# Substitutions in a nanobody against an acyl carrier protein

The target was an acyl carrier protein from Bacillota.

Target sequence: MNFEEKIISIIKNNTEGKNKDVTISTDIRKDLGIDSFDSLMVITALEDEFSIYIPDTDFEGINTVSDIIRLLLEKYPDLGEKSYD

Starting nanobody, numbered sequentially along the chain: DVQLVESGGGSVQAGGSLRLSCAASGRTFRIRIMAWFRQAPGKEREFVVAIGLRRGLTSYADSVKGRFTISVDNAKDTVYLQMNSLKPEDTAVYYCAAAWLPGSISRENLYWGLGTQVTVSS

Computed backbone of the complex, before any changes:
């Protein structure tokens, strides 16, 4: 799967989103209703999957899936060029 | 396999303090997140606090912020929950939970302890 699809998969697996239609425009707080534990799980899963570091200050300003993608590709552009399982 | 054992529960008057411990054993090197949840009679199990073991990033439920503090032992196999300014609403069974890799870090894949009772009297 591509980078965008992998991000969506991680979010679905770590939130109530597994039973919902999750797209790049999905608001992770409003549409998925995540709490602070879900946020920690998502951050931890992203860091582990991609072997990266996500400052908590960066994540505080994120609302949508596309925001996450943009943040990660800005700092780690190589992630967008890989295939993921 | 990971086993989680809670201790430190008990009865206390409102305004008091308790300290819970959760000792992890087994293949603990795979644990990424440790957390506390609680369940009062007739209610759903609810999130209290979690800590990411890699960086110590913490996350607290709004209802406990400023009163509860999570910490990790230097050995990283034990987490603590310091509970101050306790209220009758804090009465519940408190469960330790651990999120594990490899695989998805999700609520469905948490390891759970058996729980420890906390009772706060008026």
């Amino acid at each position: 799967m591509n980078f965008e699809e992998k991000i969506i998969s991680i979010i679905k697996n770590n939130t109530e989103g597994k039973n919902k239609d999750v797209t790049i425009s999905t608001d992770i707080r409003k549409d998925l209703g995540i709490d602070s534990f879900d946020s920690l799980m998502v951050i931890t899963a992203l860091e582990d999957e991609f072997s990266i570091y996500i400052p908590d200050t960066d994540f505080e300003g994120i609302n949508t899936v596309s925001d996450i993608i943009r943040l990660l590709l800005e700092k780690y552009p190589d992630l967008g060029e890989k295939s993921y399982d | 396999d990971v086993q989680l054992v809670e201790s430190g529960g008990g009865s206390v008057q409102a305004g008091g303090s308790l300290r819970l411990s959760c000792a992890a054993s087994g293949r603990t090197f795979r644990i990424r997140i440790m957390a506390w949840f609680r369940q009062a009679p007739g209610k759903e199990r609810e999130f209290v606090v979690a800590i990411g073991l890699r960086r110590g990033l913490t996350s607290y439920a709004d209802s406990v912020k400023g009163r509860f503090t999570i910490s990790v032992d230097n050995a990283k196999d034990t987490v603590y929950l310091q509970m101050n300014s306790l209220k009758p609403e804090d009465t519940a069974v408190y469960y330790c939970a651990a999120a594990w890799l490899p695989g998805s870090i999700s609520r469905e894949n948490l390891y759970w302890g058996l729980g420890t009772q906390v009772t706060v009297s008026s």

All structures and effects on binding here are a model's predictions, presumably reasonable but not measured.

## A50P

Where A50P was made, the binder's predicted affinity was preserved. Ala50 in CDR2 lay against the target's Phe37, and proline reached target Leu40 as well. Elsewhere, binder Ser59 lost contact with Leu40 and its hydrogen bond to the target's Ser36 backbone, while binder Ile105 lost its bond to target Asn14. Gains and losses may have cancelled, and the starting design remained the parent sequence.

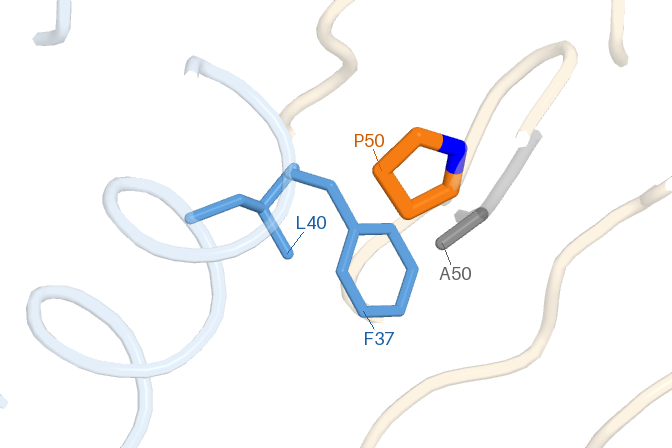
A50P beside target Phe37 and Leu40, with the old side chain gray, the new one orange and target residues blue. These views use one predicted model apiece and draw its polar contacts as dashes; the description keeps to bonds found in a majority of the models.

## R55Y/S106N

The R55Y/S106N form was predicted to grip the target more tightly. In CDR2, tyrosine traded Arg55's salt bridge with target Glu47 for packing against it, kept contact with target Tyr53, and hydrogen-bonded to the target backbone at Ile52 instead of Ile54. In CDR3, Ser106 had only grazed the target, whereas asparagine bonded to the target's Asn13 backbone and rested against Asn14. Either substitution could have helped, and both entered the parent sequence.

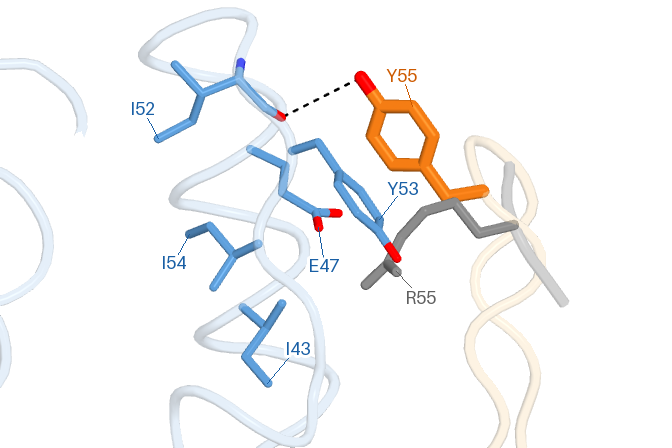
R55Y with target Ile43, Glu47, Ile52, Tyr53 and Ile54.

## R107I

Variant R107I had lower predicted affinity than the parent sequence. Arg107 in CDR3 had formed salt bridges with the target's Asp35 and Asp38 while lying against its Phe37. Isoleucine made no lasting contact, and hydrogen bonds from binder residues 54, 105 and 106 also disappeared. A short, nonpolar side chain probably could not serve this acidic patch, so arginine stayed.

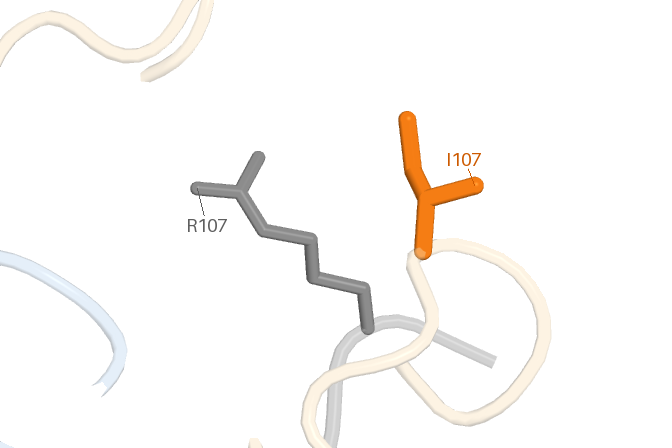
R107I, with the old binder laid onto the new pose and no target residue near enough to draw.

## L57R

The computed binding call for L57R was a gain. Leu57 in CDR2 had touched the target's Leu40, Ile43 and Asp56. Arginine kept the hydrophobic contacts, formed salt bridges with target Glu47 and Asp56, and bonded to the target's Ile54 backbone. Its aliphatic stem and charged tip appeared to suit this mixed surface, outweighing the loss of hydrogen bonds from binder residues 105 and 106. Arg57 was carried forward.

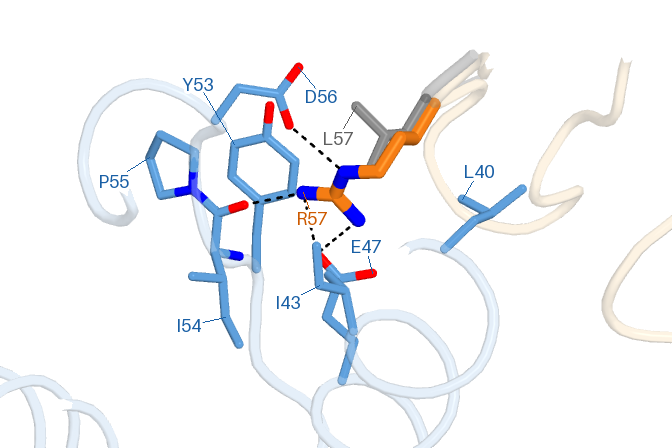
L57R among target Leu40, Ile43, Glu47, Tyr53, Ile54, Pro55 and Asp56.

## G103Y

With the binder modified through G103Y, its predicted affinity held steady. Gly103 in CDR3 had brushed the target's Asn13 and Asn14, and tyrosine found no stable partner, although binder Asn106 picked up contacts with target Thr15. The added ring seemed to have little to offer here, and glycine was retained.

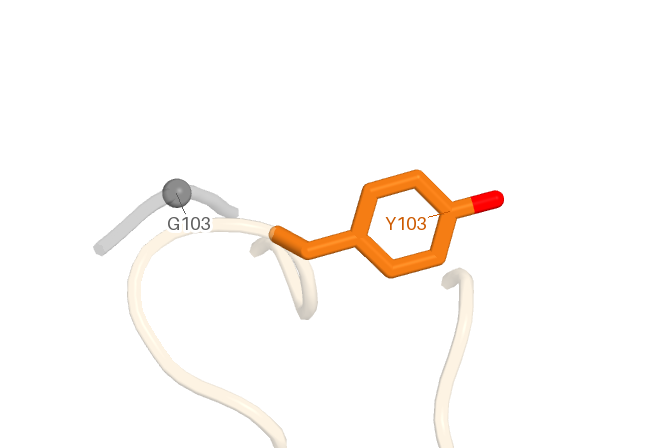
G103Y, with no target residue near enough to draw.

## I51Q/S104A

Where I51Q/S104A was introduced, modelled affinity was essentially unchanged. Position 51 in CDR2 only skimmed target Leu40 with either side chain. In CDR3, alanine sat more closely against target Asn13 than Ser104 had. Binder residues 105 and 106 regained their hydrogen bonds, but binder Ser59 lost its bond to the target's Ser36 backbone and binder Leu101 left target Thr44. These shifts may have balanced out, and neither substitution was kept.

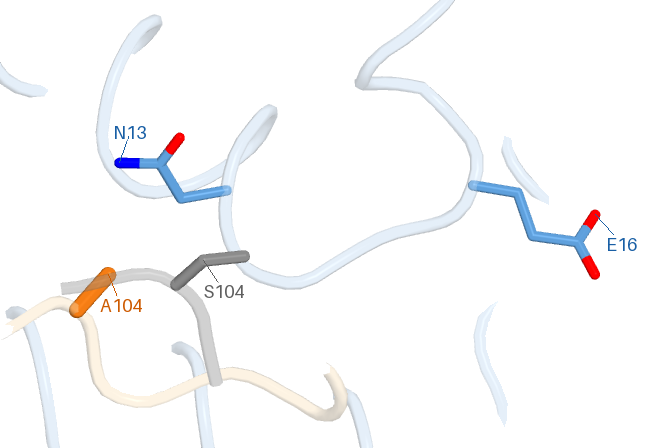
S104A near target Asn13 and Glu16.

## A50W

The A50W form was predicted to grip the target far less tightly. Tryptophan extended the binder's contact at position 50 from target Phe37 to Leu40 and Met41. However, binder Ile33 came away from Leu40, and binder Ser59 lost its hydrogen bonds to target Ser36. Since the smaller proline had been tolerated, the bulky indole probably crowded the interface and displaced useful neighbors. Alanine stayed.

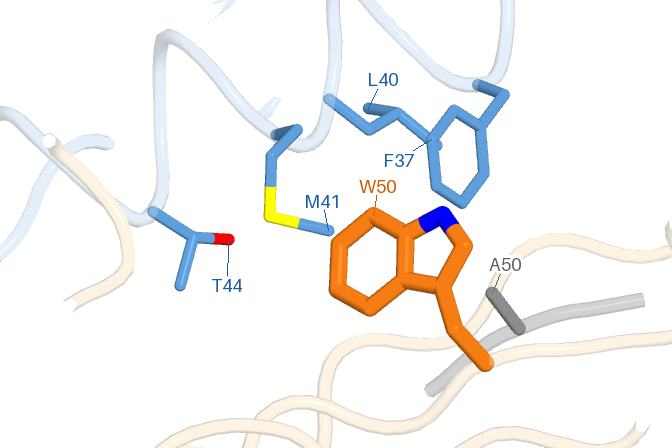
A50W against target Phe37, Leu40, Met41 and Thr44.

## R32D/Y55R

For variant R32D/Y55R, computed affinity decreased relative to the parent sequence. Arg32 in CDR1 had lain against target Asp48 and formed a salt bridge with it. Aspartate, carrying the same charge as that partner, made no steady contact. Binder Arg55 exchanged tyrosine's packing on target Glu47 and Ile52 for a salt bridge with Glu47. The charge reversal was a plausible cause, but it was not tested alone, and both substitutions were dropped.

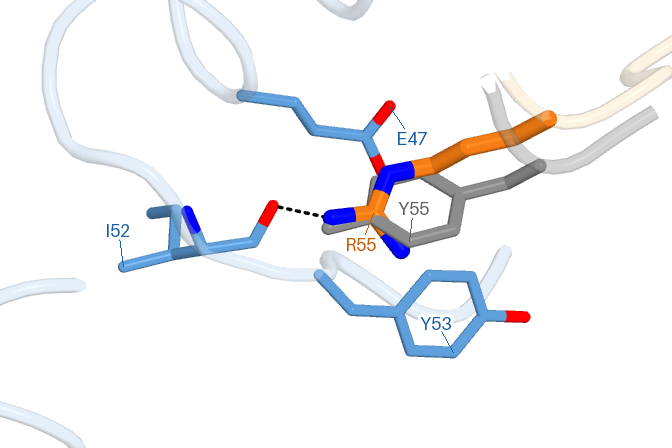
Y55R beside target Glu47, Ile52 and Tyr53.

## I105L/N106T

For I105L/N106T, the predicted effect on binding was a gain. Both CDR3 residues had been only lightly engaged in the parent sequence. Leucine now settled onto the target's helical Met41, Thr44 and Ala45, with its backbone hydrogen-bonded to target Asn14, and threonine rested against Asn14 too. Binder Leu101 left Thr44, but the loop appeared better seated overall. The pair joined the parent sequence.

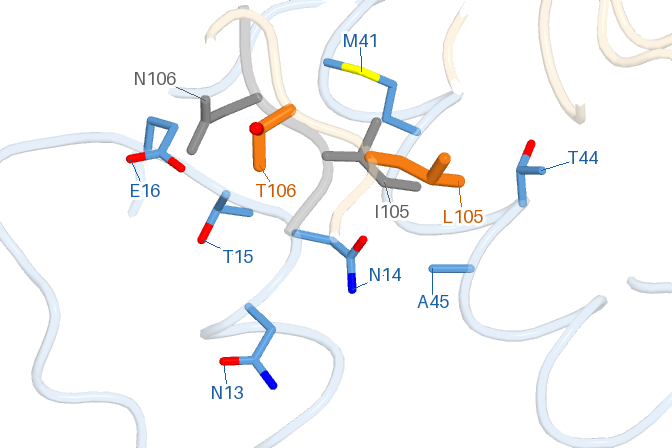
I105L/N106T with target Asn13, Asn14, Thr15, Glu16, Met41, Thr44 and Ala45.

## L105I

When the binder was modified through L105I alone, its predicted affinity fell. Isoleucine held on to target Met41 but lost Thr44, Ala45 and the backbone bond to Asn14. This reversal isolated position 105 and showed that leucine mattered in the model. The two side chains are isomers, so shape was the likely reason: leucine branches farther from the backbone. Leu105 was kept.

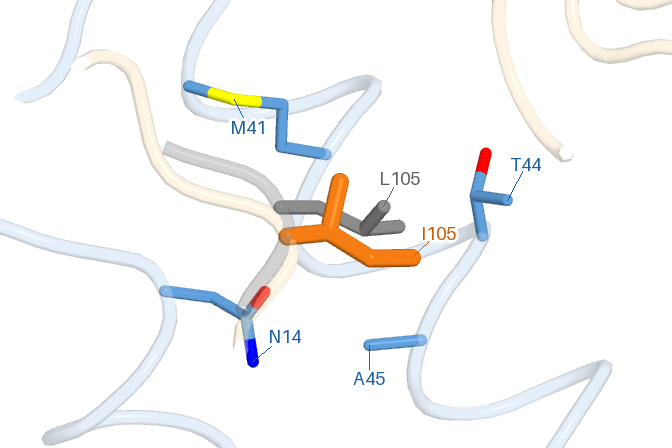
L105I near target Asn14, Met41, Thr44 and Ala45.

## Y55W/R57F

Where Y55W/R57F was made, predicted affinity slipped. Tryptophan preserved most of binder Tyr55's interactions, though not its packing on target Ile52. Phenylalanine lay against target Leu40, Ile43 and Asp56, much as Leu57 once had, without arginine's salt bridges or backbone bond. Losing those polar interactions was a likely cost, although tryptophan may have contributed. The parent sequence stood.

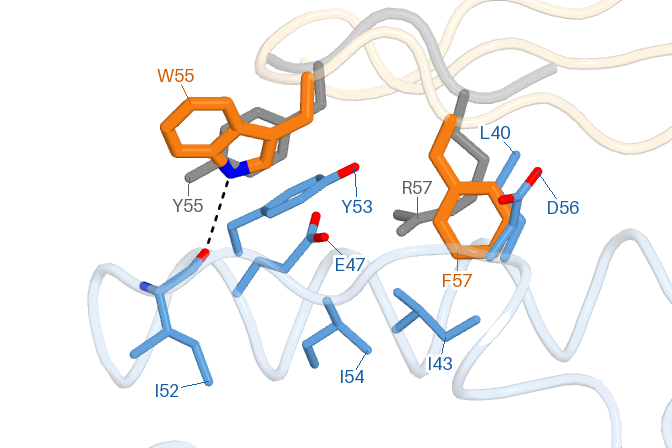
Y55W/R57F among target Leu40, Ile43, Glu47, Ile52, Tyr53, Ile54 and Asp56.

## Y55R/T106P

The Y55R/T106P form was expected to hold the target less tightly. Binder Arg55 again paired with target Glu47 at the expense of tyrosine's broader packing. Proline gave up Thr106's contact with target Asn14 and only grazed Glu16 and Lys18, while binder Leu105 lost its hold on Asn14 and Thr44. Proline's constrained backbone may have reshaped CDR3, but the two effects could not be separated. Neither substitution was retained.

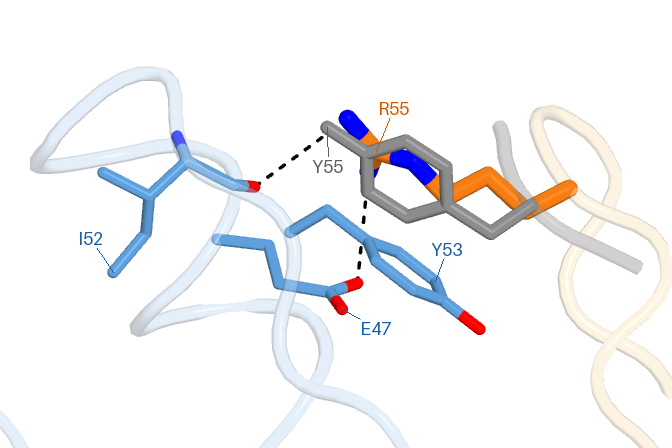
Y55R with target Glu47, Ile52 and Tyr53.

## L101K/L105T

Variant L101K/L105T showed decreased affinity in the prediction. In CDR3, Leu101 had rested on target Asp48, and lysine made no lasting contact despite its complementary charge. Threonine, shorter and more polar than Leu105, merely brushed the target, and binder Thr106 left target Asn14. Binder Ala99 and Pro102 moved onto the exposed Met41, Thr44 and Ala45, apparently without compensating. Both leucines stayed.

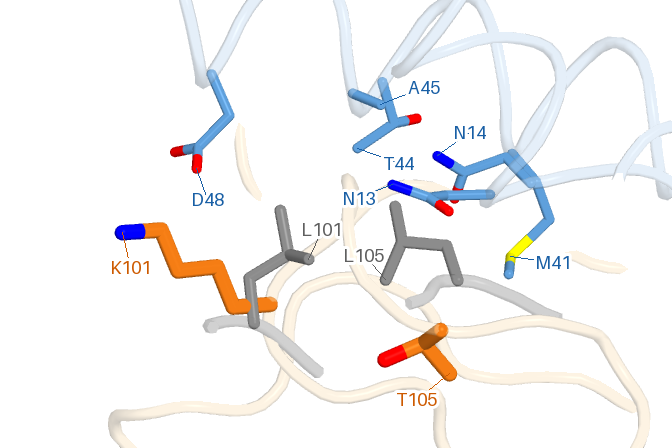
L101K/L105T near target Asn13, Asn14, Met41, Thr44, Ala45 and Asp48.

## S104G/T106S

The computed call for S104G/T106S was a loss of binding strength. Glycine gave up the hydrogen bond from binder Ser104 to the target's Asn13 backbone, and serine, lacking Thr106's methyl group, barely reached target Asn14. Trimming these side chains probably loosened this edge of CDR3, though their separate shares were unknown. The pair was discarded.

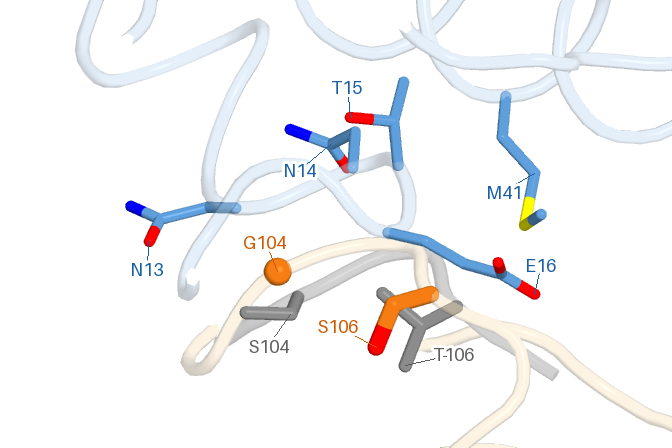
S104G/T106S beside target Asn13, Asn14, Thr15, Glu16 and Met41.

## E108N

With E108N as the modification, the binder's expected affinity held steady. Glu108 in CDR3 had sat near the target's like-charged Glu16, and neutral asparagine made only glancing contact there. Removing the possible repulsion brought no clear benefit, perhaps because water already screened it. Glutamate remained in the parent sequence.

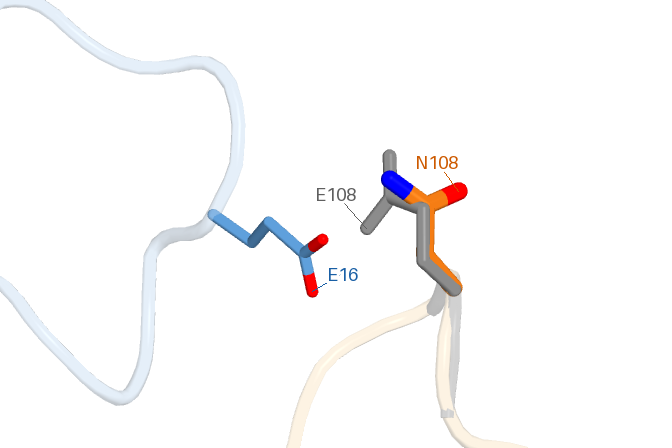
E108N near target Glu16.

## Y55R/L105S

Where Y55R/L105S was introduced, modelled affinity declined. This time binder Arg55 touched only target Tyr53. Serine at 105 formed a backbone-to-backbone hydrogen bond with target Asn13 but abandoned Met41, Thr44, Ala45 and Asn14. Binder Arg32 and Leu101 also lost their packing on target Asp48. The new bond seemed a poor exchange for so much packing at both substituted positions, and neither change was kept.

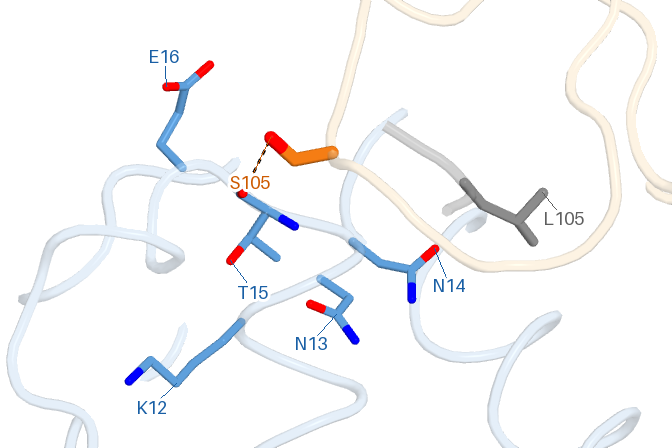
L105S with target Lys12, Asn13, Asn14, Thr15 and Glu16, the old binder laid onto the new pose.

## L101R/L105V

The L101R/L105V form was predicted to bind less tightly. Like lysine before it, arginine at binder position 101 lost leucine's contact with target Asp48 and formed no salt bridge. Valine at 105 reached only target Met41, echoing isoleucine, which also branches next to the backbone. Position 105 could explain the decline, so the cost of a positive charge at 101 remained uncertain. The parent sequence was unchanged.

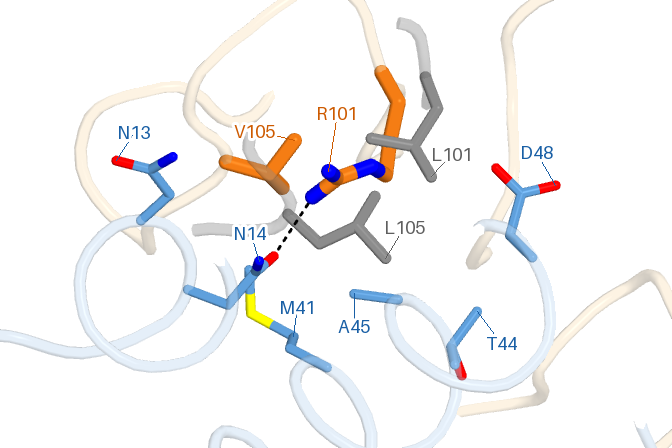
L101R/L105V near target Asn13, Asn14, Met41, Thr44, Ala45 and Asp48.

## R107Y

Variant R107Y roughly matched the parent sequence in predicted affinity. Tyrosine replaced binder Arg107's salt bridges with a hydrogen bond to target Asp35, kept contact with target Phe37 and added Met41. Set beside the isoleucine result, this suggested that the position needed reach and a polar tip more than a positive charge as such. Arginine was retained.

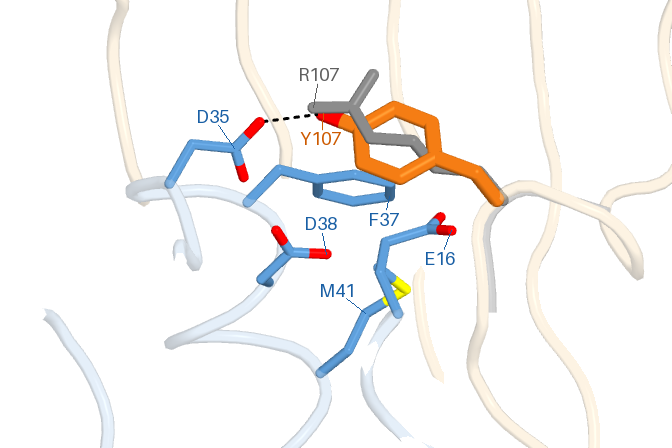
R107Y among target Glu16, Asp35, Phe37, Asp38 and Met41.

## I33V/W100L

The predicted binding call for I33V/W100L was a gain. Valine in CDR1 kept Ile33's contacts with target Leu40, Met41 and Thr44, while neither tryptophan nor leucine at CDR3 position 100 steadily touched the target. The substituted residues' own contacts therefore did not explain the result. Smaller side chains may have let the loops settle, since binder Ala50, Arg54 and Ala99 gained contacts with target Leu40, Ser51 and Met41, respectively. Both substitutions were carried forward.

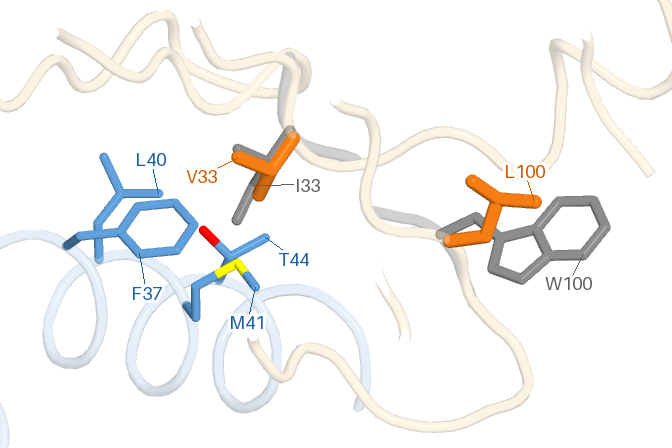
I33V/W100L with target Phe37, Leu40, Met41 and Thr44.

## The resulting design

The best design carried I33V/R55Y/L57R/W100L/I105L/S106T relative to the start. It was predicted to bind far better than the starting nanobody, and its interface was modelled with confidence.

Final sequence: DVQLVESGGGSVQAGGSLRLSCAASGRTFRIRVMAWFRQAPGKEREFVVAIGLRYGRTSYADSVKGRFTISVDNAKDTVYLQMNSLKPEDTAVYYCAAALLPGSLTRENLYWGLGTQVTVSS

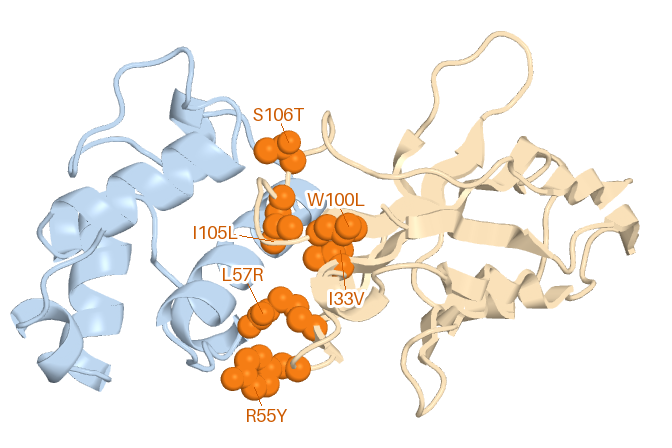
The whole final complex, with the target pale blue, the binder pale orange and side chains that differ from the start as orange spheres.

## What the predictions favored for this target

The predictions favored close nonpolar coverage of the target's helical Phe37, Leu40, Met41, Thr44 and Ala45. The binder's own Phe37, Phe47 and Leu110 met the target's Phe37, with a small residue at 50 and valine at 33 alongside. Leucine suited position 105, where it spanned Met41, Thr44 and Ala45. Next to it, binder Ser104 and Thr106 engaged target Asn13 and Asn14.

Around this core, the target's acidic residues were best met by long side chains with polar ends. Binder Arg57 had the clearest support, pairing with Glu47 and Asp56. Arginine or tyrosine at 107 served Asp35, and binder Arg32 paired with Asp48. Tyrosine at 55 fitted against target Glu47, Ile52 and Tyr53, although its benefit was never isolated.

The predictions argued against tryptophan's bulk at binder position 50, a short nonpolar residue at 107, and beta-branched or small polar residues at 105. More tentatively, because they came with other substitutions, they disfavored an acid at 32, phenylalanine at 57, and proline or serine at 106. Positive charge was no general remedy on this acidic surface: at 101 it found no partner, whereas at 57 it added salt bridges while preserving the packing.